The binder covers a stretch of β-sheet and its neighbouring loops and helices on a RelE family toxin from a type II toxin-antitoxin system of Vulcanisaeta. Leucine, valine and isoleucine side chains lie here among charged residues.

The target's sequence is: MSEYSVRFTRKAKKTLDNLPNDVRNRILARINELIINPICEKRLKGRLERLCRMRIGDYRVVYLIDHENQVVVIIDIGKRENIYDRL

The starting design, an 85-residue minibinder, is: DPSSEEEYVDKGFDDYIFISNVAVEELKKEAKKKGFSDEEYEKKYKKVLDKATKFWLKQLLNNEKELTKKEIRKKVRKKVKKLLQ

A model of the two together, with the target as the first chain:
């Protein structure tokens, strides 16, 4: 039985490290749940349909589940407007 | 000389958007040349997005040196053309 690992983009890691401790810990707890049960809670739209999103308070976490390599990649962490406006 | 002068900022999301845009641009060129039906275009679109996503993942997961936008465009176009031949 293989375990999923987690990887962060540089931007996502930097954002995570700069969050207040309470918010960071809540996001880390949700990521830990995700690597135990790797499901896509909500797919993004259009060109981003391979990507998934979860919400923690006012923050969104964009991620990709790569079942082939058994890794969850945390792509971006931010408030709603920063993520959706890039398209 | 892109290897010696460029500082590539890895934004993650911006890279994914750029790579997918390059891939879809190439798909549109090939669709026009070959006259894809709407049905074939949608099938190829999904495959092209999968290829772009895998390319992006390899750059991220393998800790490879950062590529410039010019290098990315060249490599992605080549992969899409091969996929569609």
């Amino acid at each position: 039985m293989s375990e999923y690992s987690v990887r962060f983009t540089r931007k996502a890691k930097k954002t995570l490290d700069n969050l207040p401790n309470d918010v960071r810990n809540r996001i880390l707890a949700r990521i830990n749940e995700l690597i135990i049960n790797p499901i896509c809670e909500k797919r993004l739209k259009g060109r981003l349909e391979r990507l998934c999103r979860m919400r923690i308070g006012d923050y969104r976490v964009v991620y990709l589940i790569d079942h082939e390599n058994q890794v969850v990649v945390i792509i971006d962490i931010g408030k709603r407007e920063n993520i959706y406006d890039r398209l | 000389d892109p290897s010696s002068e460029e500082e590539y900022v890895d934004k993650g999301f911006d890279d994914y958007i750029f790579i997918s845009n390059v891939a879809v641009e190439e798909l549109k060129k090939e669709a026009k040349k070959k006259g894809f039906s709407d049905e074939e275009y949608e099938k190829k679109y999904k495959k092209v997005l999968d290829k772009a996503t895998k390319f992006w993942l390899k750059q991220l997961l393998n800790n490879e040196k950062e590529l410039t936008k010019k290098e990315i465009r060249k490599k992605v176009r080549k992969k899409v053309k091969k996929l569609l031949q």

The binder's first helix lies against target Arg47, Leu48, Leu51 and Ile75, while its second runs from target Glu49 and Arg50 across Leu64, Val71 and Val73. All structures and outcomes here are computed predictions, not measurements. Replacements are always in the binder, and each mutant is made from the running best, initially the starting design.

The first mutant changes Lys46 to Arg. The lysine forms a salt bridge with target Glu49 and a backbone hydrogen bond to Arg50. What the replacement does, in the prediction, is leave binding about as it was. Arginine keeps the charge but only grazes both partners, which suggests that these bonds are dispensable. It is not kept.

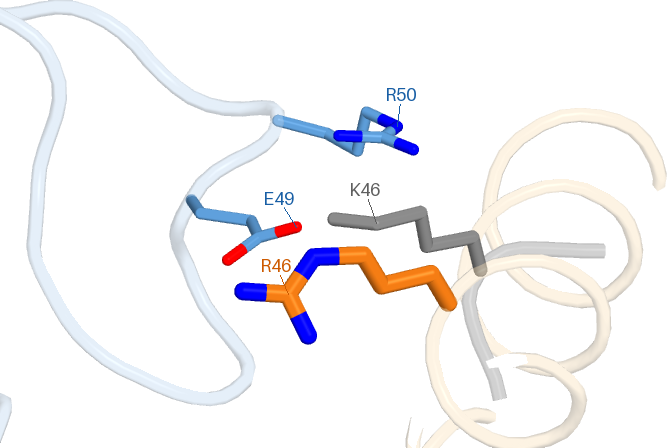
Lys46 to Arg, with the old side chain gray, the new one orange, and target Glu49 and Arg50 blue. The close-ups each come from a single predicted structure, whose polar contacts are dashed; some don't hold up in repeat predictions, and the text doesn't count them.

Leu57 to Arg replaces a second-helix residue resting on target Leu64 and Asp66. It renders the binder less potent in predicted binding. No reliable pose emerges, but a long, charged side chain plausibly suits target Leu64 less well than a compact, nonpolar one.

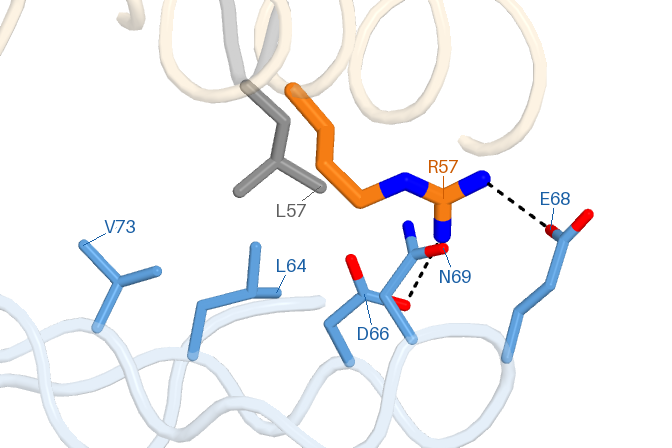
Leu57 to Arg, near target Leu64, Asp66 and Val73.

Glu66 to Ile alters a binder loop residue with no lasting target contact. With it in place, the binder is predicted to roughly match the running best. Isoleucine finds no steady partner either, which probably explains the indifference, and the glutamate stays.

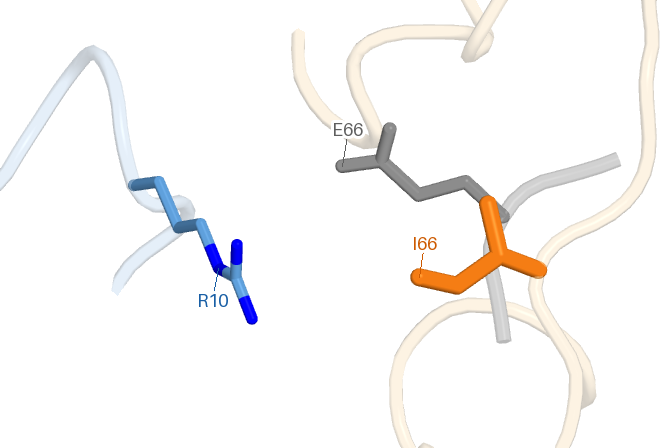
Glu66 to Ile, shown with target Arg10.

Lys54 to Glu and Leu61 to Ile come together in the second helix, where the lysine brushes target Glu68 and the leucine lies on Arg7 and Val71. Their joint effect is to reduce predicted binding, and the binder's placement becomes uncertain. Charge repulsion or the awkward fit of a β-branched side chain could be responsible.

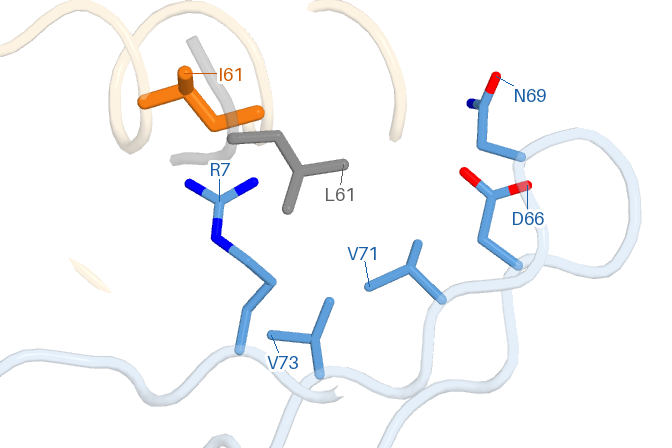
Leu61 to Ile, near target Arg7, Val71 and Val73.

Lys46 to Glu reverses the charge facing target Glu49, while Asn63 to Gln changes a loop residue without a steady partner. The pair renders the modelled binder neither clearly more nor less potent, and is set aside. Glu46 sits near the like charge of target Glu49 but bridges to Arg50, effects that may cancel. Gln63 only skims target Arg10.

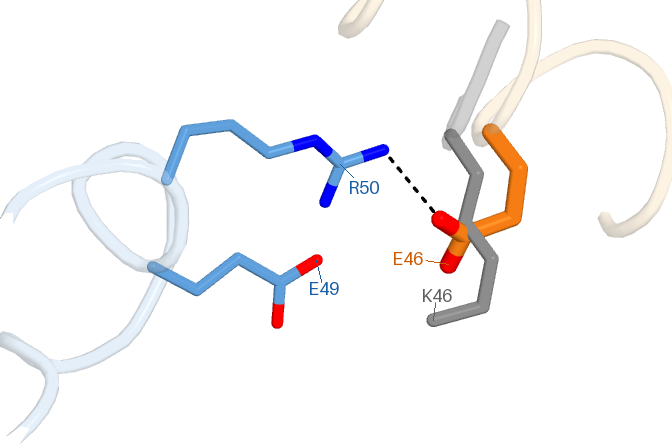
Lys46 to Glu, beside target Glu49 and Arg50.

Tyr45 to Arg replaces a second-helix ring that scarcely reaches target Arg47. With this replacement, predicted binding stays about level with the running best, which stands. Arg45 bridges to target Glu49, a gain perhaps offset as binder Glu42 nears that same acid and binder Lys46 loses its backbone hydrogen bond.

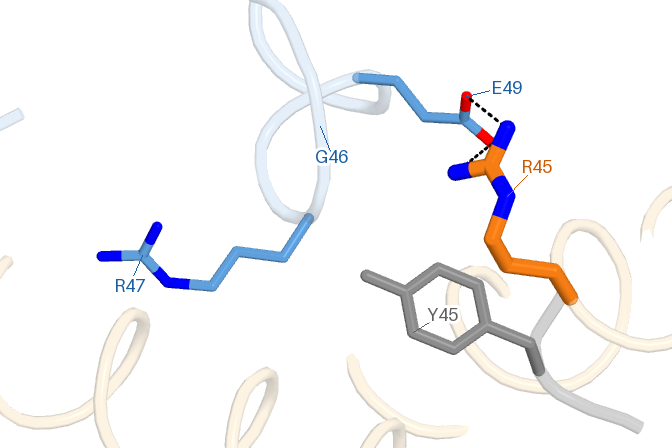
Tyr45 to Arg, near target Gly46, Arg47 and Glu49.

Phe13 to Leu changes a first-helix residue set among target Leu48, Leu51, Ile75, Asp76 and Arg86. What it does is greatly boost predicted binding, and this mutant becomes the running best. Leucine retains only Ile75 and Arg86 as partners, so the contacts do not explain the gain. The smaller side chain may fit with less strain.

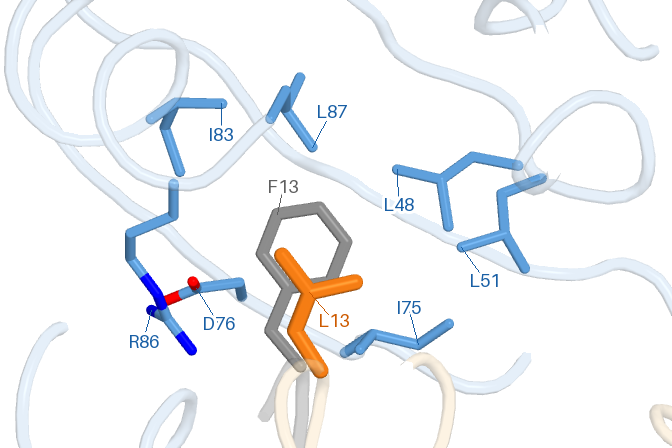
Phe13 to Leu, among target Leu48, Leu51, Ile75, Asp76 and Arg86.

Asp10 to Tyr replaces a loop residue salt-bridged to target Arg10, and Tyr16 to Thr replaces a first-helix ring lying on target Leu48 and Leu51. Together they render the binder far less potent in the prediction. No dependable pose is found; losing the charge pair, the ring's packing or both could be the cause.

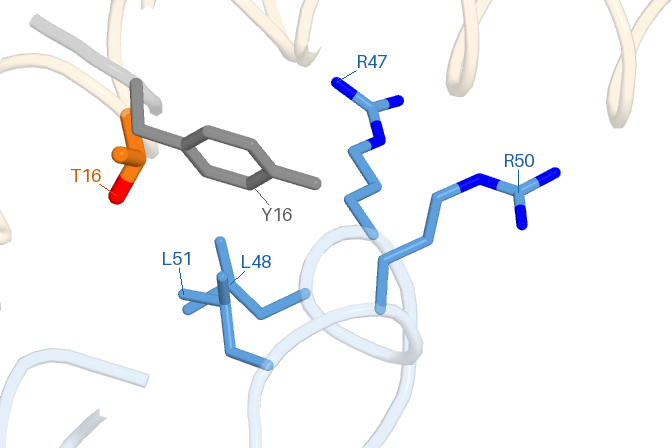
Tyr16 to Thr, near target Leu48 and Leu51.

Trp56 to Tyr and Leu57 to Phe alter neighbours over the sheet. The tryptophan covers target Leu64, Val73 and Ile75, and the leucine meets Leu64 and Asp66. With both in place, the binder is predicted to underperform the running best. Phe57 adds target Ile65 and Val73, but Tyr56 holds only Leu64, so the added reach may not repay the lost indole surface.

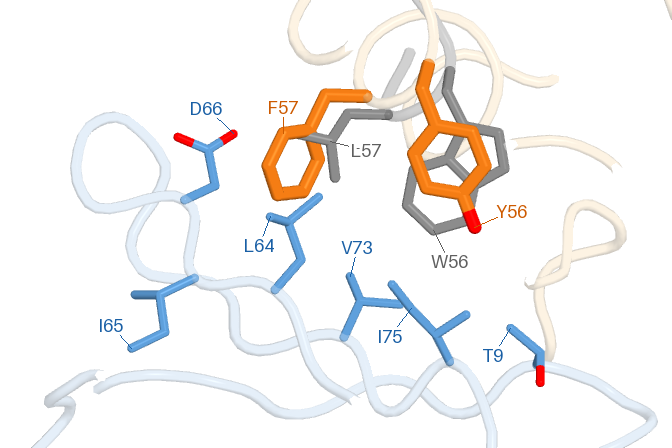
Trp56 to Tyr and Leu57 to Phe, over target Leu64, Asp66, Val73 and Ile75.

Tyr16 to Trp enlarges the ring on target Leu48 and Leu51. Its effect is to reduce predicted binding sharply. The complex cannot be modelled with confidence, though one reading is that this spot suits tyrosine's particular size and shape.

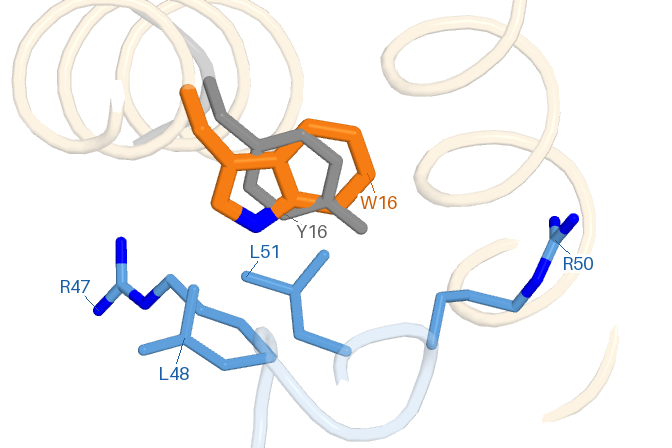
Tyr16 to Trp, near target Arg47, Leu48, Arg50 and Leu51.

Ser3 to Leu, at a loop position with no regular target contact, accompanies Leu57 to Tyr, over target Leu64 and Asp66. The two render the binder less potent by computation. Leu3 remains unengaged. Tyr57 hydrogen-bonds to target Asp66 and meets Val73 but leaves Leu64, while binder Trp56 loses both Leu64 and Val73. The new ring probably disturbs its neighbour's packing.

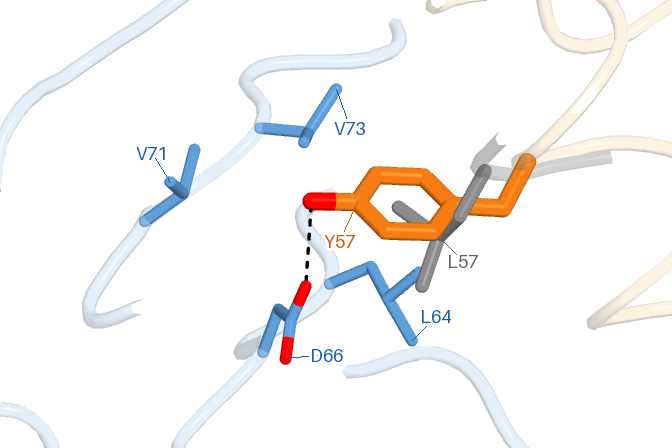
Leu57 to Tyr, beside target Leu64, Asp66 and Val73.

Tyr8 to Trp changes a loop residue leaning on target Arg10, and Asp50 to Trp replaces the second-helix salt-bridge partner of target Arg50. With these in place, predicted binding falls far below that of the running best. The binder shifts: Trp8 makes a backbone hydrogen bond to target Lys11, and Trp50 lies on target Arg50, Leu64 and Asp66. The new contacts apparently cannot make up for the lost bridges to target Arg50 and Arg86 and the reduced packing of binder Leu13 and Trp56.

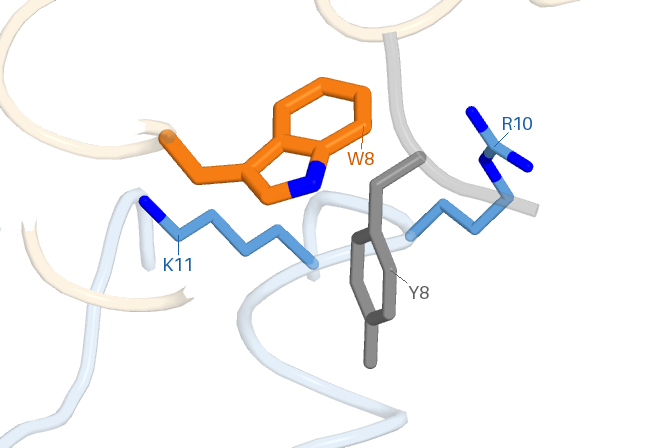
Tyr8 to Trp beside target Arg10 and Lys11, with the old binder laid onto the new pose.

Asn21 to Asp comes with Leu61 to Phe. The asparagine, in the first helix, hydrogen-bonds to target Arg47, and the leucine touches Arg7 and Val71. What the pair does is boost predicted binding, and both replacements enter the running best. Asp21 makes a salt bridge with target Arg47, while Phe61 rests on target Arg7 and Val73. Either the complementary charge or the broader nonpolar face could supply the gain.

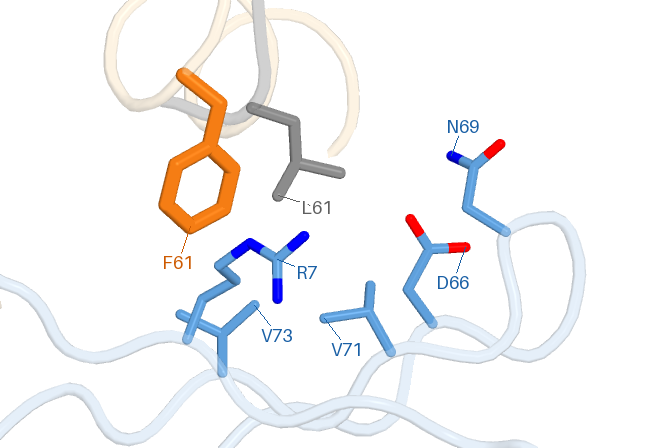
Leu61 to Phe, beside target Arg7, Val71 and Val73.

Leu13 to Ala trims a residue now touching target Ile75, Asp76, Arg86 and Leu87, while Leu49 to Lys puts a charge where the second helix meets target Arg47 and Glu49. They render the binder much less potent in predicted binding. Ala13 hardly reaches the target. Lys49 hydrogen-bonds to the backbone of target Arg47 and lies against Arg50, but binder Tyr45 loses its own bond to that backbone, and binder Asp14 its bridge to Arg86. Lost nonpolar packing at either position may contribute.

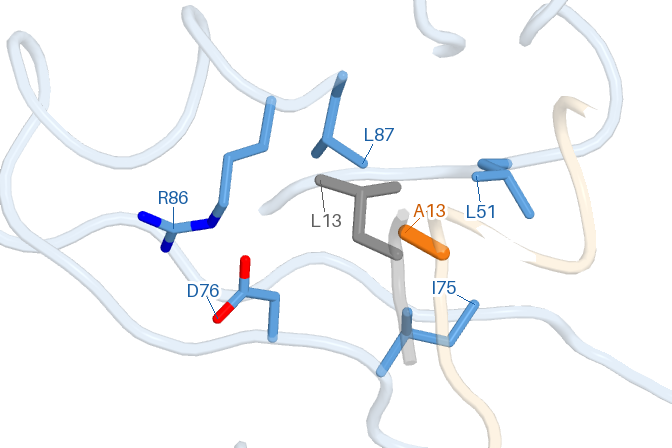
Leu13 to Ala, near target Ile75, Asp76, Arg86 and Leu87.

Tyr16 to Ala removes the ring from target Leu48 and Leu51. With alanine in place, the binder is expected to underperform the running best by a wide margin. The methyl group makes only glancing contact with those leucines, implying that the tyrosine's coverage matters.

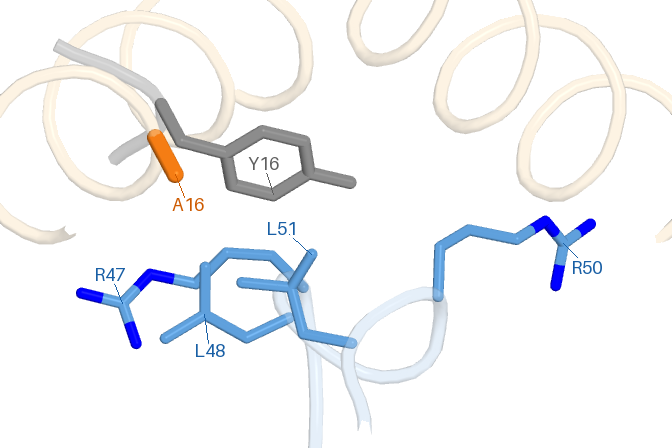
Tyr16 to Ala, beside target Leu48 and Leu51.

Leu57 to Lys replaces a side chain now resting on target Leu64 alone. What this does is reduce computed binding. Lysine still touches Leu64 and adds a salt bridge with target Asp66, while binder Leu13 loses contact with Arg86. The bridge may not repay the cost of partly withdrawing a charge from water.

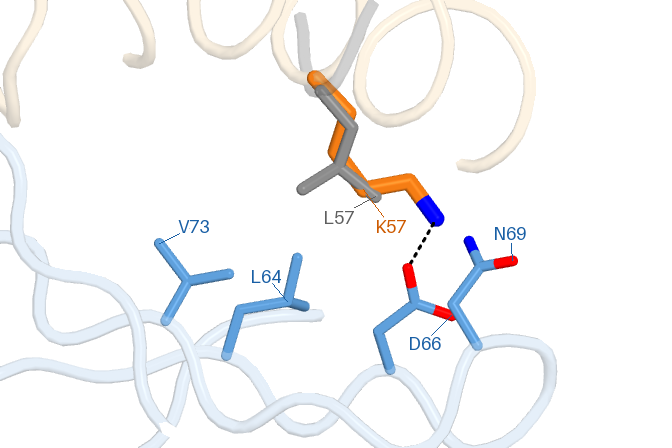
Leu57 to Lys, beside target Leu64 and Asp66.

Ser20 to Met and Leu60 to Phe enlarge one residue in each helix, touching target Arg47 and Thr9 respectively. They render the binder more potent in the prediction, and both are carried forward. Met20 spans target Arg47 and Leu48, and Phe60 spreads over target Arg7, Phe8, Thr9 and Val73. Both seem to fill available space, though their contributions cannot be separated.

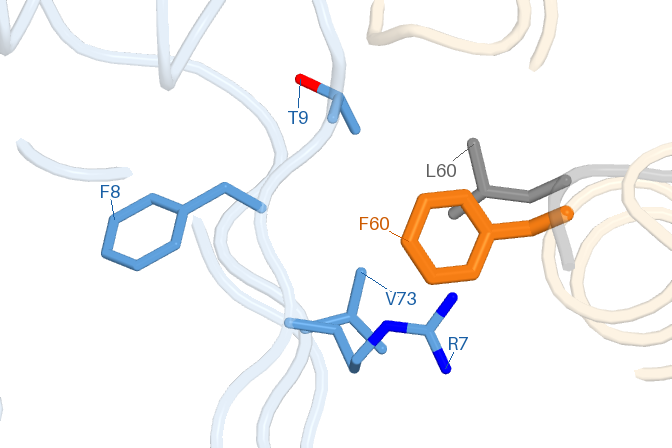
Leu60 to Phe, over target Arg7, Phe8, Thr9 and Val73.

Lys11 to Asp changes a binder loop residue that grazes target Thr9, and Lys54 to Arg changes one that now lacks a steady partner. With both in place, the modelled binder about matches the running best, and neither is kept. Asp11 touches target Thr9 and Arg10, hydrogen-bonding to the latter's backbone, and Arg54 bridges to target Asp66 and Glu68. Competition from water may leave such polar contacts worth little.

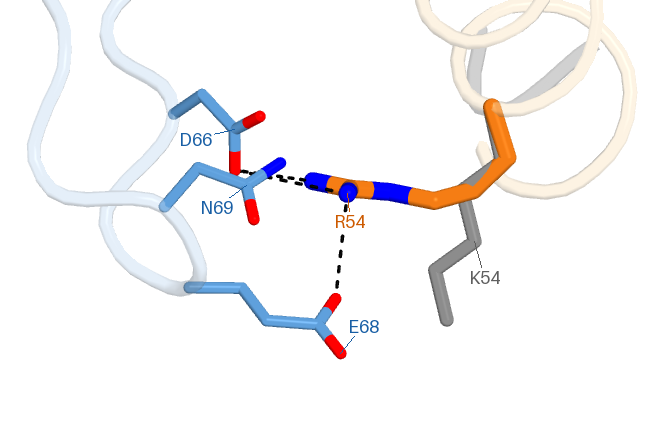
Lys54 to Arg, near target Asp66, Glu68 and Asn69.

The best design overall carries Phe13 to Leu, Ser20 to Met, Asn21 to Asp, Leu60 to Phe and Leu61 to Phe. Its interface is modelled with confidence, and it is predicted to bind far better than the starting design.

Its sequence is: DPSSEEEYVDKGLDDYIFIMDVAVEELKKEAKKKGFSDEEYEKKYKKVLDKATKFWLKQFFNNEKELTKKEIRKKVRKKVKKLLQ

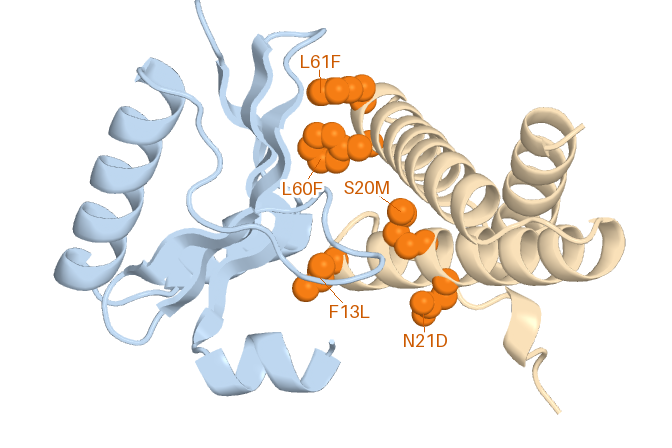
The whole final complex, with the target pale blue, the binder pale orange and side chains that differ from the start as orange spheres.

Against this target, the predictions favor nonpolar packing closely matched in size. In the binder's first helix, that means leucine over phenylalanine at position 13, against target Ile75, and tyrosine at 16, on target Leu48 and Leu51. In the second, they favor keeping Trp56 and Leu57 over target Leu64. Larger side chains appear welcome at 20, where methionine reaches target Leu48, and at 60 and 61, where phenylalanines cover the sheet around target Arg7. So does an acid at 21, facing target Arg47, although each of these four is supported only as half of a pair.

The predictions disfavor shrinking or enlarging binder Tyr16 and placing a positive charge at 57. Paired replacements also caution against aromatic rings at 57, alanine at 13 with lysine at 49, and giving up Asp10 or Asp50, which pair with target arginines, for bulky rings. New salt bridges from binder positions 45, 46 and 54 bring no clear predicted gain in the mutants that carry them, so the fit of the packed side chains deserves attention first.